# Side-chain replacements in a nanobody against CobU

The starting design is a 114-residue nanobody (VHH) directed at the cobalamin biosynthesis protein CobU from Anoxybacillus.

Target sequence: MHFVSGGAFQGKRKWVNAHYSFTHTPYSWYCAYENMFPLPHDETASVVVLEGIEHWIREYFFPYTDDEKEAIMSYIYAWERWEKEKKRTVIWIGCDISQGIVPIDSHERAWRDAVGWTYQQLARICSRVDYIWCGMNEQIK

Starting design: QVQLVETGGGLVQPGGSLRLSCTASGFTFSSSIMTWYRQAPGKQRELVAVIASSRSRTNYTDSVRGRFTISRDNTKNMVYLQMNSLKPEDTAVYYCNVVDNTSWGQGTQVTVSS

Structure prediction before any mutation:
């Protein structure tokens, strides 16, 4: 899998589109602000873009307990298994929300910590990691 | 090995109600993401409802929102689908599943006809 991170408005979506050149390839692009988290069971495309896991964590995996951690990991591994079963590609796009002031609200802090932990797991599991800054990539892995 | 057994289907009139049950085994149920799918004759299987490991986090396909309720009992390893205000369009085989499982149970037939 490929993990693409970076701050808000840094050009992550545009960079992924340019890098992969999705011409004539069946692909599905799921944005967390438009879609619930998709499940691999019935996915028919060969390329899947999963944009905004930080928002899905906020909406569907909170409060952040050990059960929710296991659920998030099972979800990531379900997509990894889907990729490995055939010639397929899974691309995760995550907004770097660790920038700026530590939130006063304990729920916002817990969400920020959950996202940070999840991104560490994605960076370990994915075979490639890029950080997007000012429309440019830095390949970290 | 994951096992999923769906029960509670039947024949019901439009406007009627049914409660589907799913008995699950072979995985850690309390940390699972559980789903209900349905497949009408000649159609693709479609997502109906999802429940996160937190019992309060649910979502539904638009055609069933406000009529169907997914719930879970982690002490019994069971998932439920309460179906109210049933329509002929809800006629399908209903399947439960866990997000990390690629195999399907037998399902349970729901038939809504006048």
């Amino acid at each position: 899998m490929h993990f693409v991170s970076g701050g808000a408005f840094q050009g992550k979506r545009k960079w992924v589109n340019a890098h992969y050149s999705f011409t004539h390839t069946p692909y599905s692009w799921y944005c967390a602000y438009e879609n619930m988290f998709p499940l691999p069971h019935d996915e028919t495309a060969s390329v899947v873009v999963l944009e905004g896991i930080e928002h899905w964590i906020r909406e569907y995996f909170f409060p952040y307990t050990d059960d929710e951690k296991e659920a998030i990991m099972s979800y990531i591994y379900a997509w990894e298994r889907w990729e490995k079963e055939k010639k397929r590609t899974v691309i995760w796009i995550g907004c770097d929300i660790s920038q700026g002031i530590v939130p006063i609200d304990s729920h916002e802090r817990a969400w920020r910590d959950a996202v940070g932990w999840t991104y560490q797991q994605l960076a370990r599991i994915c075979s490639r990691v890029d950080y997007i800054w000012c429309g440019m990539n830095e390949q970290i892995k | 090995q994951v096992q999923l057994v769906e029960t509670g289907g039947g024949l019901v009139q439009p406007g009627g109600s049914l409660r589907l049950s799913c008995t699950a085994s072979g995985f850690t149920f309390s940390s699972s993401i559980m789903t209900w799918y349905r497949q009408a004759p000649g159609k693709q299987r479609e997502l109906v409802a999802v429940i996160a490991s937190s019992r309060s986090r649910t979502n539904y396909t638009d055609s069933v929102r406000g009529r169907f309720t997914i719930s879970r009992d982690n002490t019994k390893n069971m998932v439920y689908l309460q179906m109210n205000s049933l329509k002929p369009e809800d006629t399908a085989v209903y399947y439960c599943n866990v997000v990390d499982n690629t195999s399907w149970g037998q399902g349970t037939q729901v038939t809504v006809s006048s």

Numbering runs sequentially along each chain rather than by an antibody scheme. All structures and binding outcomes here come from a model, and none is a measurement.

The binder's CDR1 lies against target Asp67, Glu70 and Ala71, with binder Ile33 also reaching target Phe37 and Phe61. CDR2 meets target Met36, Glu59, Tyr60, Phe62 and Glu68. CDR3 hydrogen-bonds to target His41 and Arg81, while framework residues Tyr37, Leu47 and Trp104 cover the target stretch from Leu39 to Asp42.

## Round 1: A52I

Binder Ala52, in CDR2, only grazes target Tyr60. With isoleucine there, predicted affinity rises sharply, and the replacement is carried forward. Ile52 rests against target Phe37, Tyr60 and Phe61, and binder Ser53 gains contact with target Asp67. The larger hydrophobic side chain probably fills space beside these aromatic rings that alanine leaves empty.

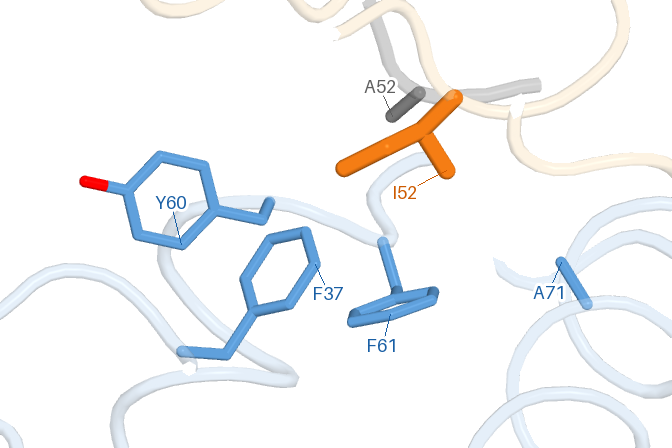
A52I beside target Phe37, Tyr60, Phe61 and Ala71, with the old side chain gray, the new one orange and target residues blue. Dashes in these pictures mark polar contacts in a single prediction; a bond that most other predictions lack is treated as absent in the text.

## Round 2: S30M and S53P

Binder Ser30, in CDR1, hydrogen-bonds to target Asp67, while Ser53, in CDR2, touches that residue and bonds to target Glu68. Predicted affinity is essentially unchanged, and neither replacement is kept. Met30 hardly reaches the target, whereas Pro53 lies against target Asp67, Glu68 and Ala71. New packing may offset the lost hydrogen bonds.

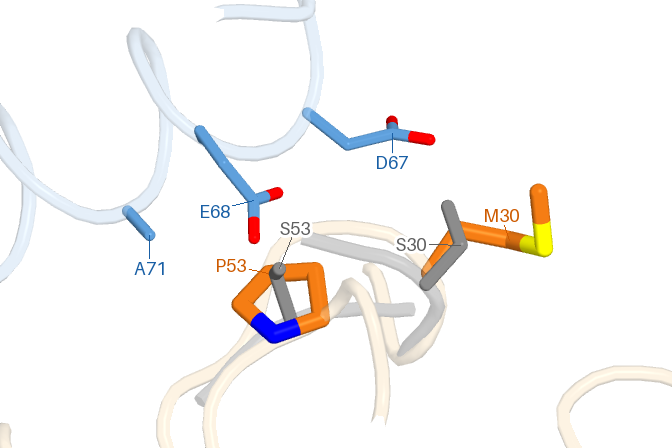
S30M and S53P with target Asp67, Glu68 and Ala71.

## Round 3: I52L

Binder Ile52 contacts target Phe37, Tyr60 and Phe61. The leucine variant is a poorer predicted binder, so isoleucine stays. Leu52 meets the same rings, so the contacts alone do not explain the drop. Isoleucine's branch near the backbone may fit this space more closely.

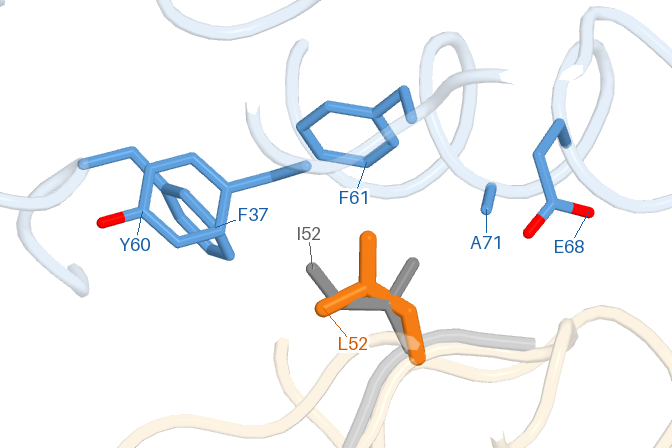
I52L with target Phe37, Tyr60 and Phe61.

## Round 4: S31G and R55N

Binder Ser31, in CDR1, touches target Asp67 and hydrogen-bonds to target Glu70; Arg55, in CDR2, leans on target Pro63. The pair is computed to be favorable, and both replacements join the best design so far. Gly31 forms a backbone-to-backbone hydrogen bond with target Ala71, while Asn55 has no stable contact. Losing a side chain may let CDR1 approach the helix more closely, although the two effects cannot be separated.

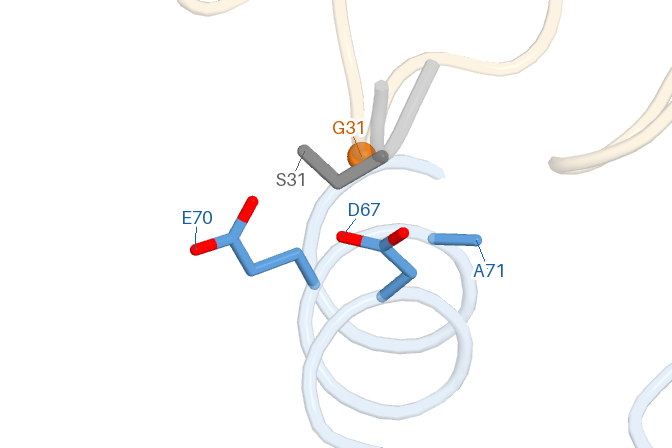
S31G with target Asp67, Glu70 and Ala71.

## Round 5: G31M

Binder Gly31 holds the backbone bond to target Ala71. With methionine, the design is much less likely to bind, by the model, and glycine is retained. Met31 touches target Glu70, but the backbone bond is gone, suggesting that the side chain holds the loop away from the helix.

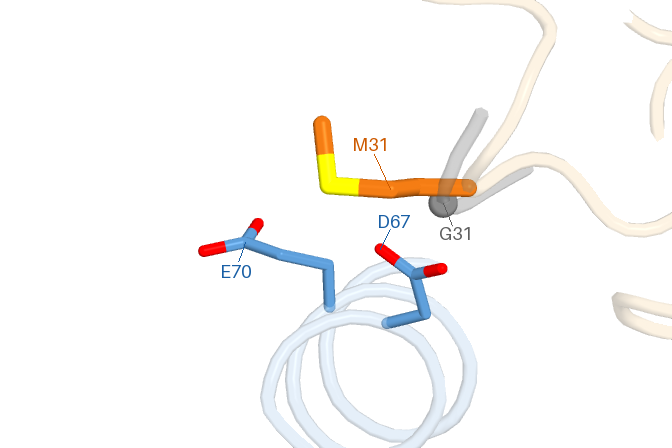
G31M with target Asp67 and Glu70.

## Round 6: G31K

The same binder glycine, bonded to target Ala71, now becomes lysine. Predicted affinity falls steeply, and Gly31 again stays. Lys31 lies against target Glu70 without forming a salt bridge, and the backbone bond is lost. Even a charge complementary to this acidic surface apparently cannot compensate for the bulk.

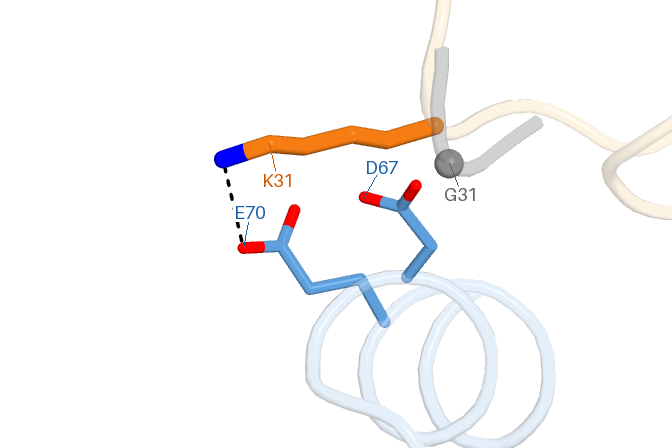
G31K with target Asp67 and Glu70.

## Round 7: T102V

Binder Thr102, in CDR3, makes only glancing contact with target Arg81 and Glu85. Valine leaves predicted affinity about level and is not adopted. Val102 is similarly peripheral, so exchanging a hydroxyl for a methyl group seems to matter little here.

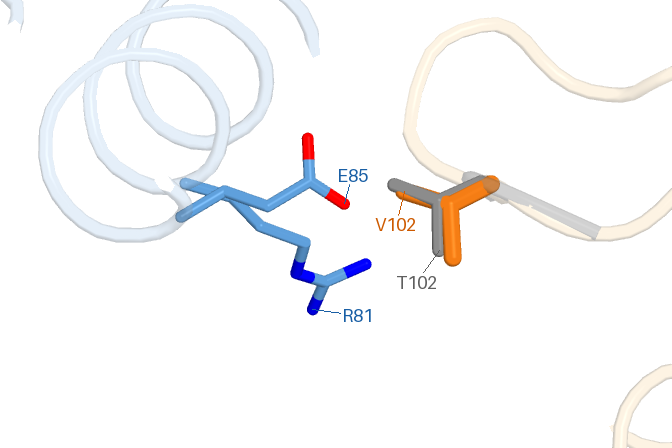
T102V with target Arg81 and Glu85.

## Round 8: S53N

Binder Ser53 hydrogen-bonds to target Glu68. Asparagine is computed to be unfavorable and is set aside. Asn53 keeps the bond and adds packing against the same glutamate, so the contacts give no clear reason. The longer polar side chain may be harder to accommodate.

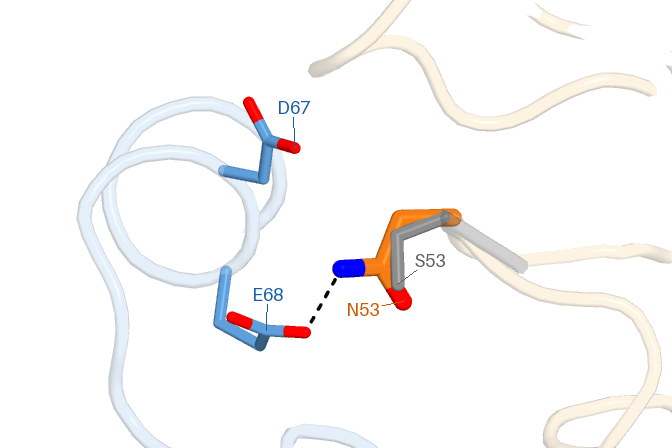
S53N with target Asp67 and Glu68.

## Round 9: S30Y and T35A

Binder Ser30 now just brushes target Asp67, and Thr35, also in CDR1, just brushes target Leu39. Predicted affinity falls, and both replacements are dropped. Tyr30 and Ala35 also make only marginal contact. Binder Leu47 loses target Leu39, and binder Tyr37 moves its hydrogen bond from target Asp42 to His41. This framework shift may contribute, but cannot be assigned to either replacement.

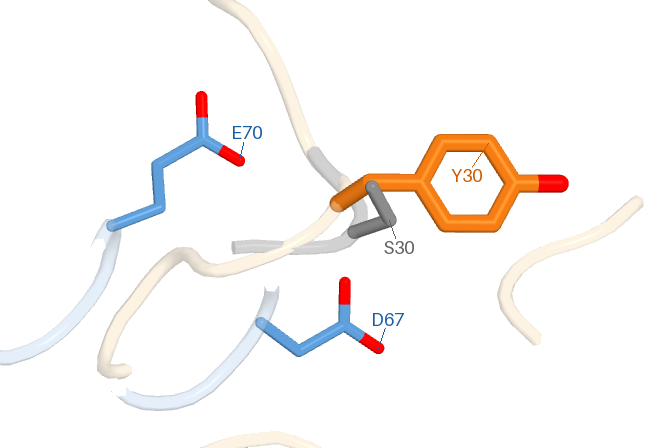
S30Y with target Asp67 and Glu70.

## Round 10: S30P and S53D

Binder Ser30 sits at the fringe of target Asp67, and Ser53 bonds to target Glu68. The variant is a far poorer predicted binder, so both serines remain. Pro30 scarcely meets the target, while Asp53 puts a negative charge next to target Glu68. Repulsion is a plausible cause, though proline may also distort CDR1.

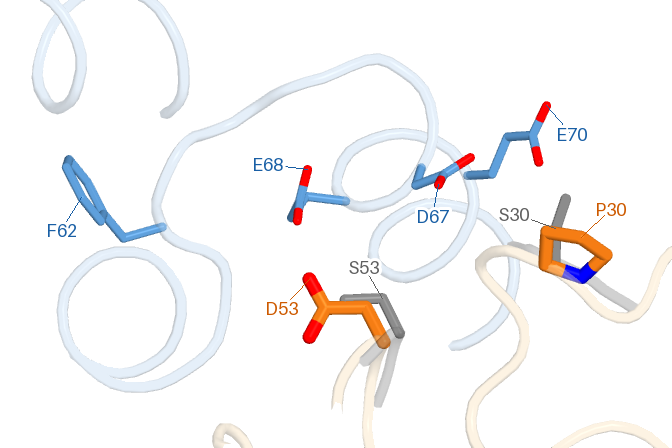
S30P and S53D with target Asp67, Glu68 and Glu70.

## Round 11: T28N and D100T

Binder Thr28, in CDR1, skims target Glu70. Asp100, in CDR3, touches target Ala78 and bonds through its backbone to target Arg81. By the model, the new design is more likely to bind, and both replacements are carried forward. Asn28 remains marginal, while Thr100 keeps the aspartate's contacts and adds target Ser74. That packing might help, but this round cannot apportion the gain.

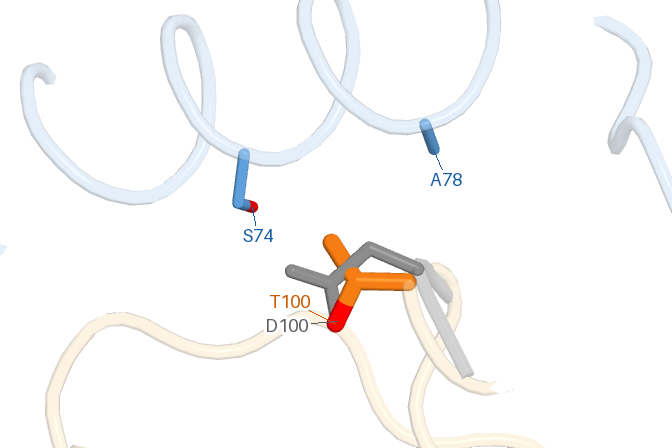
D100T with target Ser74 and Ala78.

## Round 12: G31K and I52F

Binder Gly31 bonds to the backbone of target Ala71, and Ile52 sits against target Phe37, Tyr60 and Phe61. The combination is computed to be strongly unfavorable and is discarded. The model finds no reliable placement for this variant, so new contacts cannot be described. Lys31 is already costly alone in round 6, leaving the effect of Phe52 unknown.

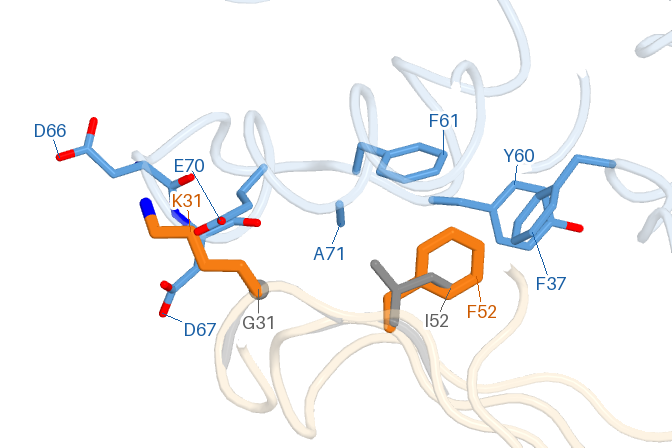
G31K and I52F, laid onto the earlier design's pose, with target Phe37, Tyr60, Phe61, Glu70 and Ala71.

## Round 13: I33M and T100Y

Binder Ile33, in CDR1, contacts target Phe61, Ala71 and Tyr75; Thr100 contacts target Ser74, Ala78 and Arg81. Predicted affinity falls, and the best design so far stands. Met33 gains target Phe37 but loses Ala71, while Tyr100 reaches no new partner. Flexible methionine may fit less snugly than isoleucine, though the tyrosine could equally be responsible.

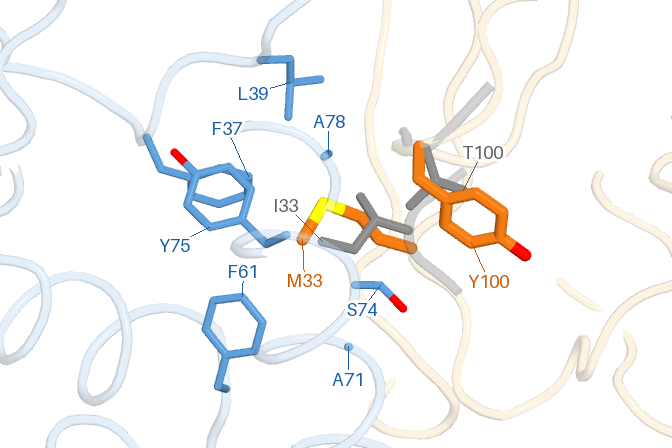
I33M and T100Y with target Phe37, Phe61, Ala71, Ser74, Tyr75 and Ala78.

## Round 14: T100D

Binder Thr100, which touches target Ser74 and Ala78 and bonds to Arg81, reverts to aspartate. Predicted affinity holds about steady, and threonine stays. Asp100 loses only the contact with target Ser74. The gain in round 11 may therefore owe more to binder Asn28, although its slight contact does not show why.

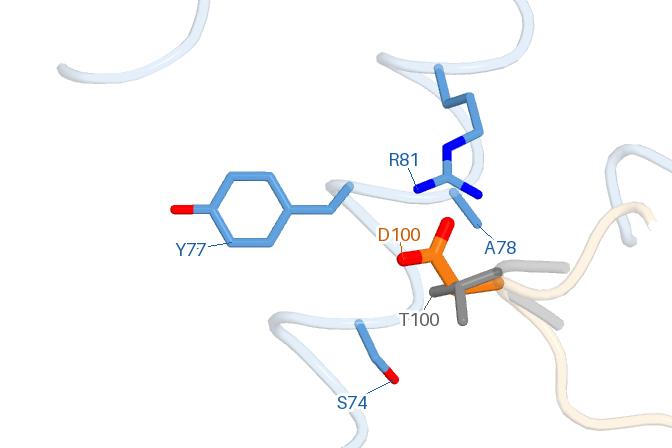
T100D with target Ser74, Ala78 and Arg81.

## Round 15: S53T

Binder Ser53 lies against target Asp67 and Glu68, hydrogen-bonding to the latter. Threonine gives a better predicted binder and is kept. Thr53 itself has no persistent target contact, but binder Asn28 now meets target Glu70, Ile33 meets target Phe37, and Ser54 meets target Asp67, while a few other contacts lapse. The benefit is probably indirect, with the small branched side chain adjusting how the loops sit.

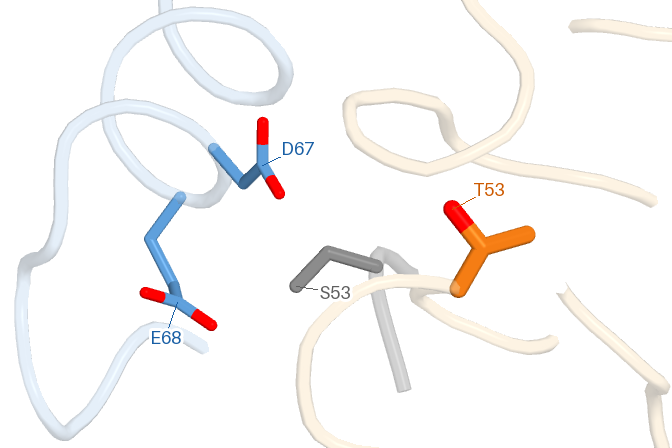
S53T with target Asp67 and Glu68.

## Round 16: S54I

Binder Ser54, in CDR2, touches target Asp67 and hydrogen-bonds to target Glu68. Isoleucine makes binding less likely, by the model, so serine remains. Ile54 touches both acids but cannot hydrogen-bond through its side chain, and binder Ser30 loses its bond to target Asp67. A hydrophobic group probably suits these carboxylates less well than a hydroxyl.

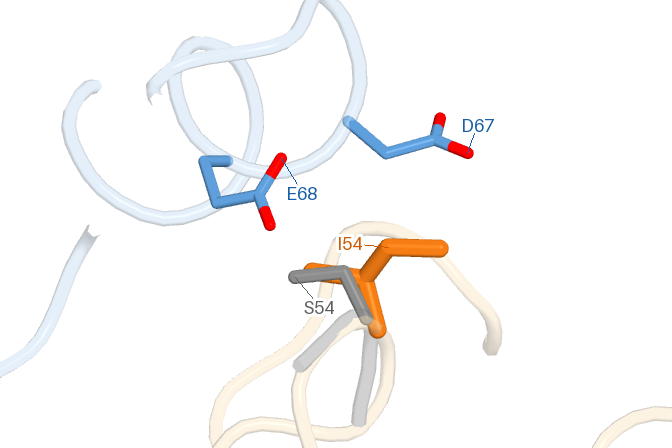
S54I with target Asp67 and Glu68.

## Round 17: I33F and T58I

Binder Ile33 nestles among target Phe37, Phe61, Ala71 and Tyr75, while Thr58, in CDR2, grazes target Tyr60. Predicted affinity falls a long way, and neither replacement is kept. Phe33 additionally reaches target Leu39, and Ile58 has no lasting contact. Binder Ser54 and Asn55 lose hydrogen bonds to target Glu68 and Tyr60, respectively. The ring may be too large and displace CDR2, but Ile58 could also disturb that loop.

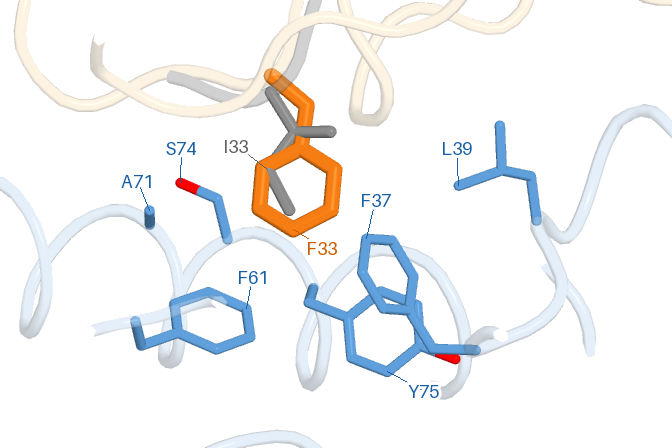
I33F with target Phe37, Leu39, Phe61, Ala71 and Tyr75.

## Round 18: T102P

Binder Thr102 now touches and hydrogen-bonds to target Arg81. Proline is computed to be roughly neutral and is not taken up. Pro102 keeps the contact without the bond, which suggests that the bond contributes little.

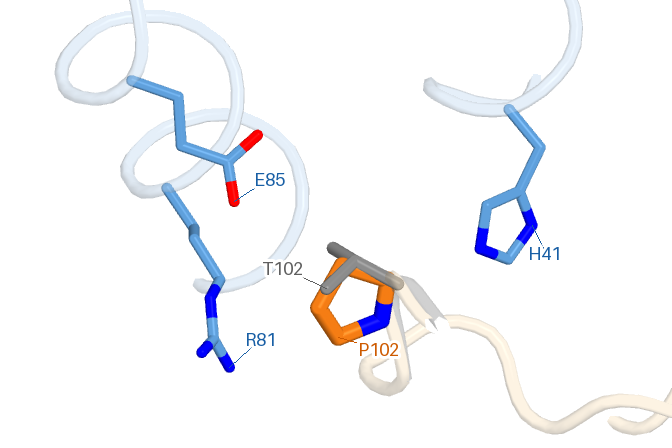
T102P with target His41, Arg81 and Glu85.

## The final design and what the target wants

The best design overall comes from round 15 and carries T28N, S31G, A52I, S53T, R55N and D100T. Its predicted affinity is far above that of the starting design, and its interface is modelled with confidence.

Final design: QVQLVETGGGLVQPGGSLRLSCTASGFNFSGSIMTWYRQAPGKQRELVAVIITSNSRTNYTDSVRGRFTISRDNTKNMVYLQMNSLKPEDTAVYYCNVVTNTSWGQGTQVTVSS

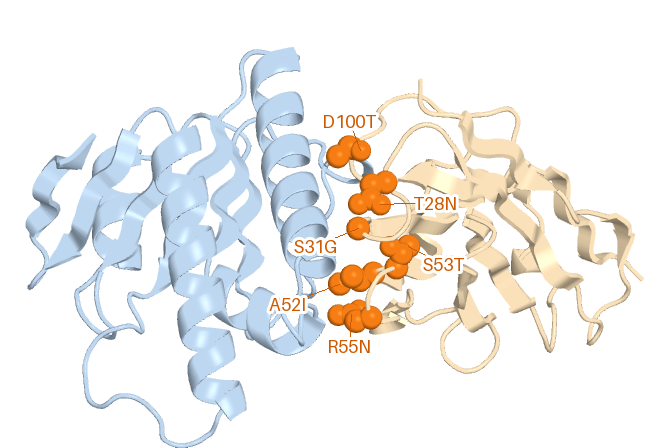
The final complex, with the target pale blue, the binder pale orange and side chains that differ from the start as orange spheres.

The predictions favor a close-fitting hydrophobic center, with binder Ile52 and Ile33 against the aromatic patch of target Phe37, Tyr60, Phe61 and Tyr75. At position 52, isoleucine outperforms both alanine and leucine. The evidence at 33 is weaker, since its alternatives appear only in pairs.

Along the acidic helix, the predictions favor binder Gly31, whose backbone bonds to target Ala71, a small Thr53, and the hydroxyl of Ser54 beside target Glu68. Binder Asn28 and Asn55 end up hydrogen-bonded to target Glu70 and to the backbone of target Tyr60 and Phe62, respectively. Binder positions 100 and 102 tolerate some variation. Binder Tyr37, Asn97, Asn101 and Trp104 surround target His41 but are untested.

The predictions argue against long side chains at binder position 31, asparagine and probably negative charge at 53, and a hydrophobic group at 54. Extra contacts alone do not ensure a better predicted binder.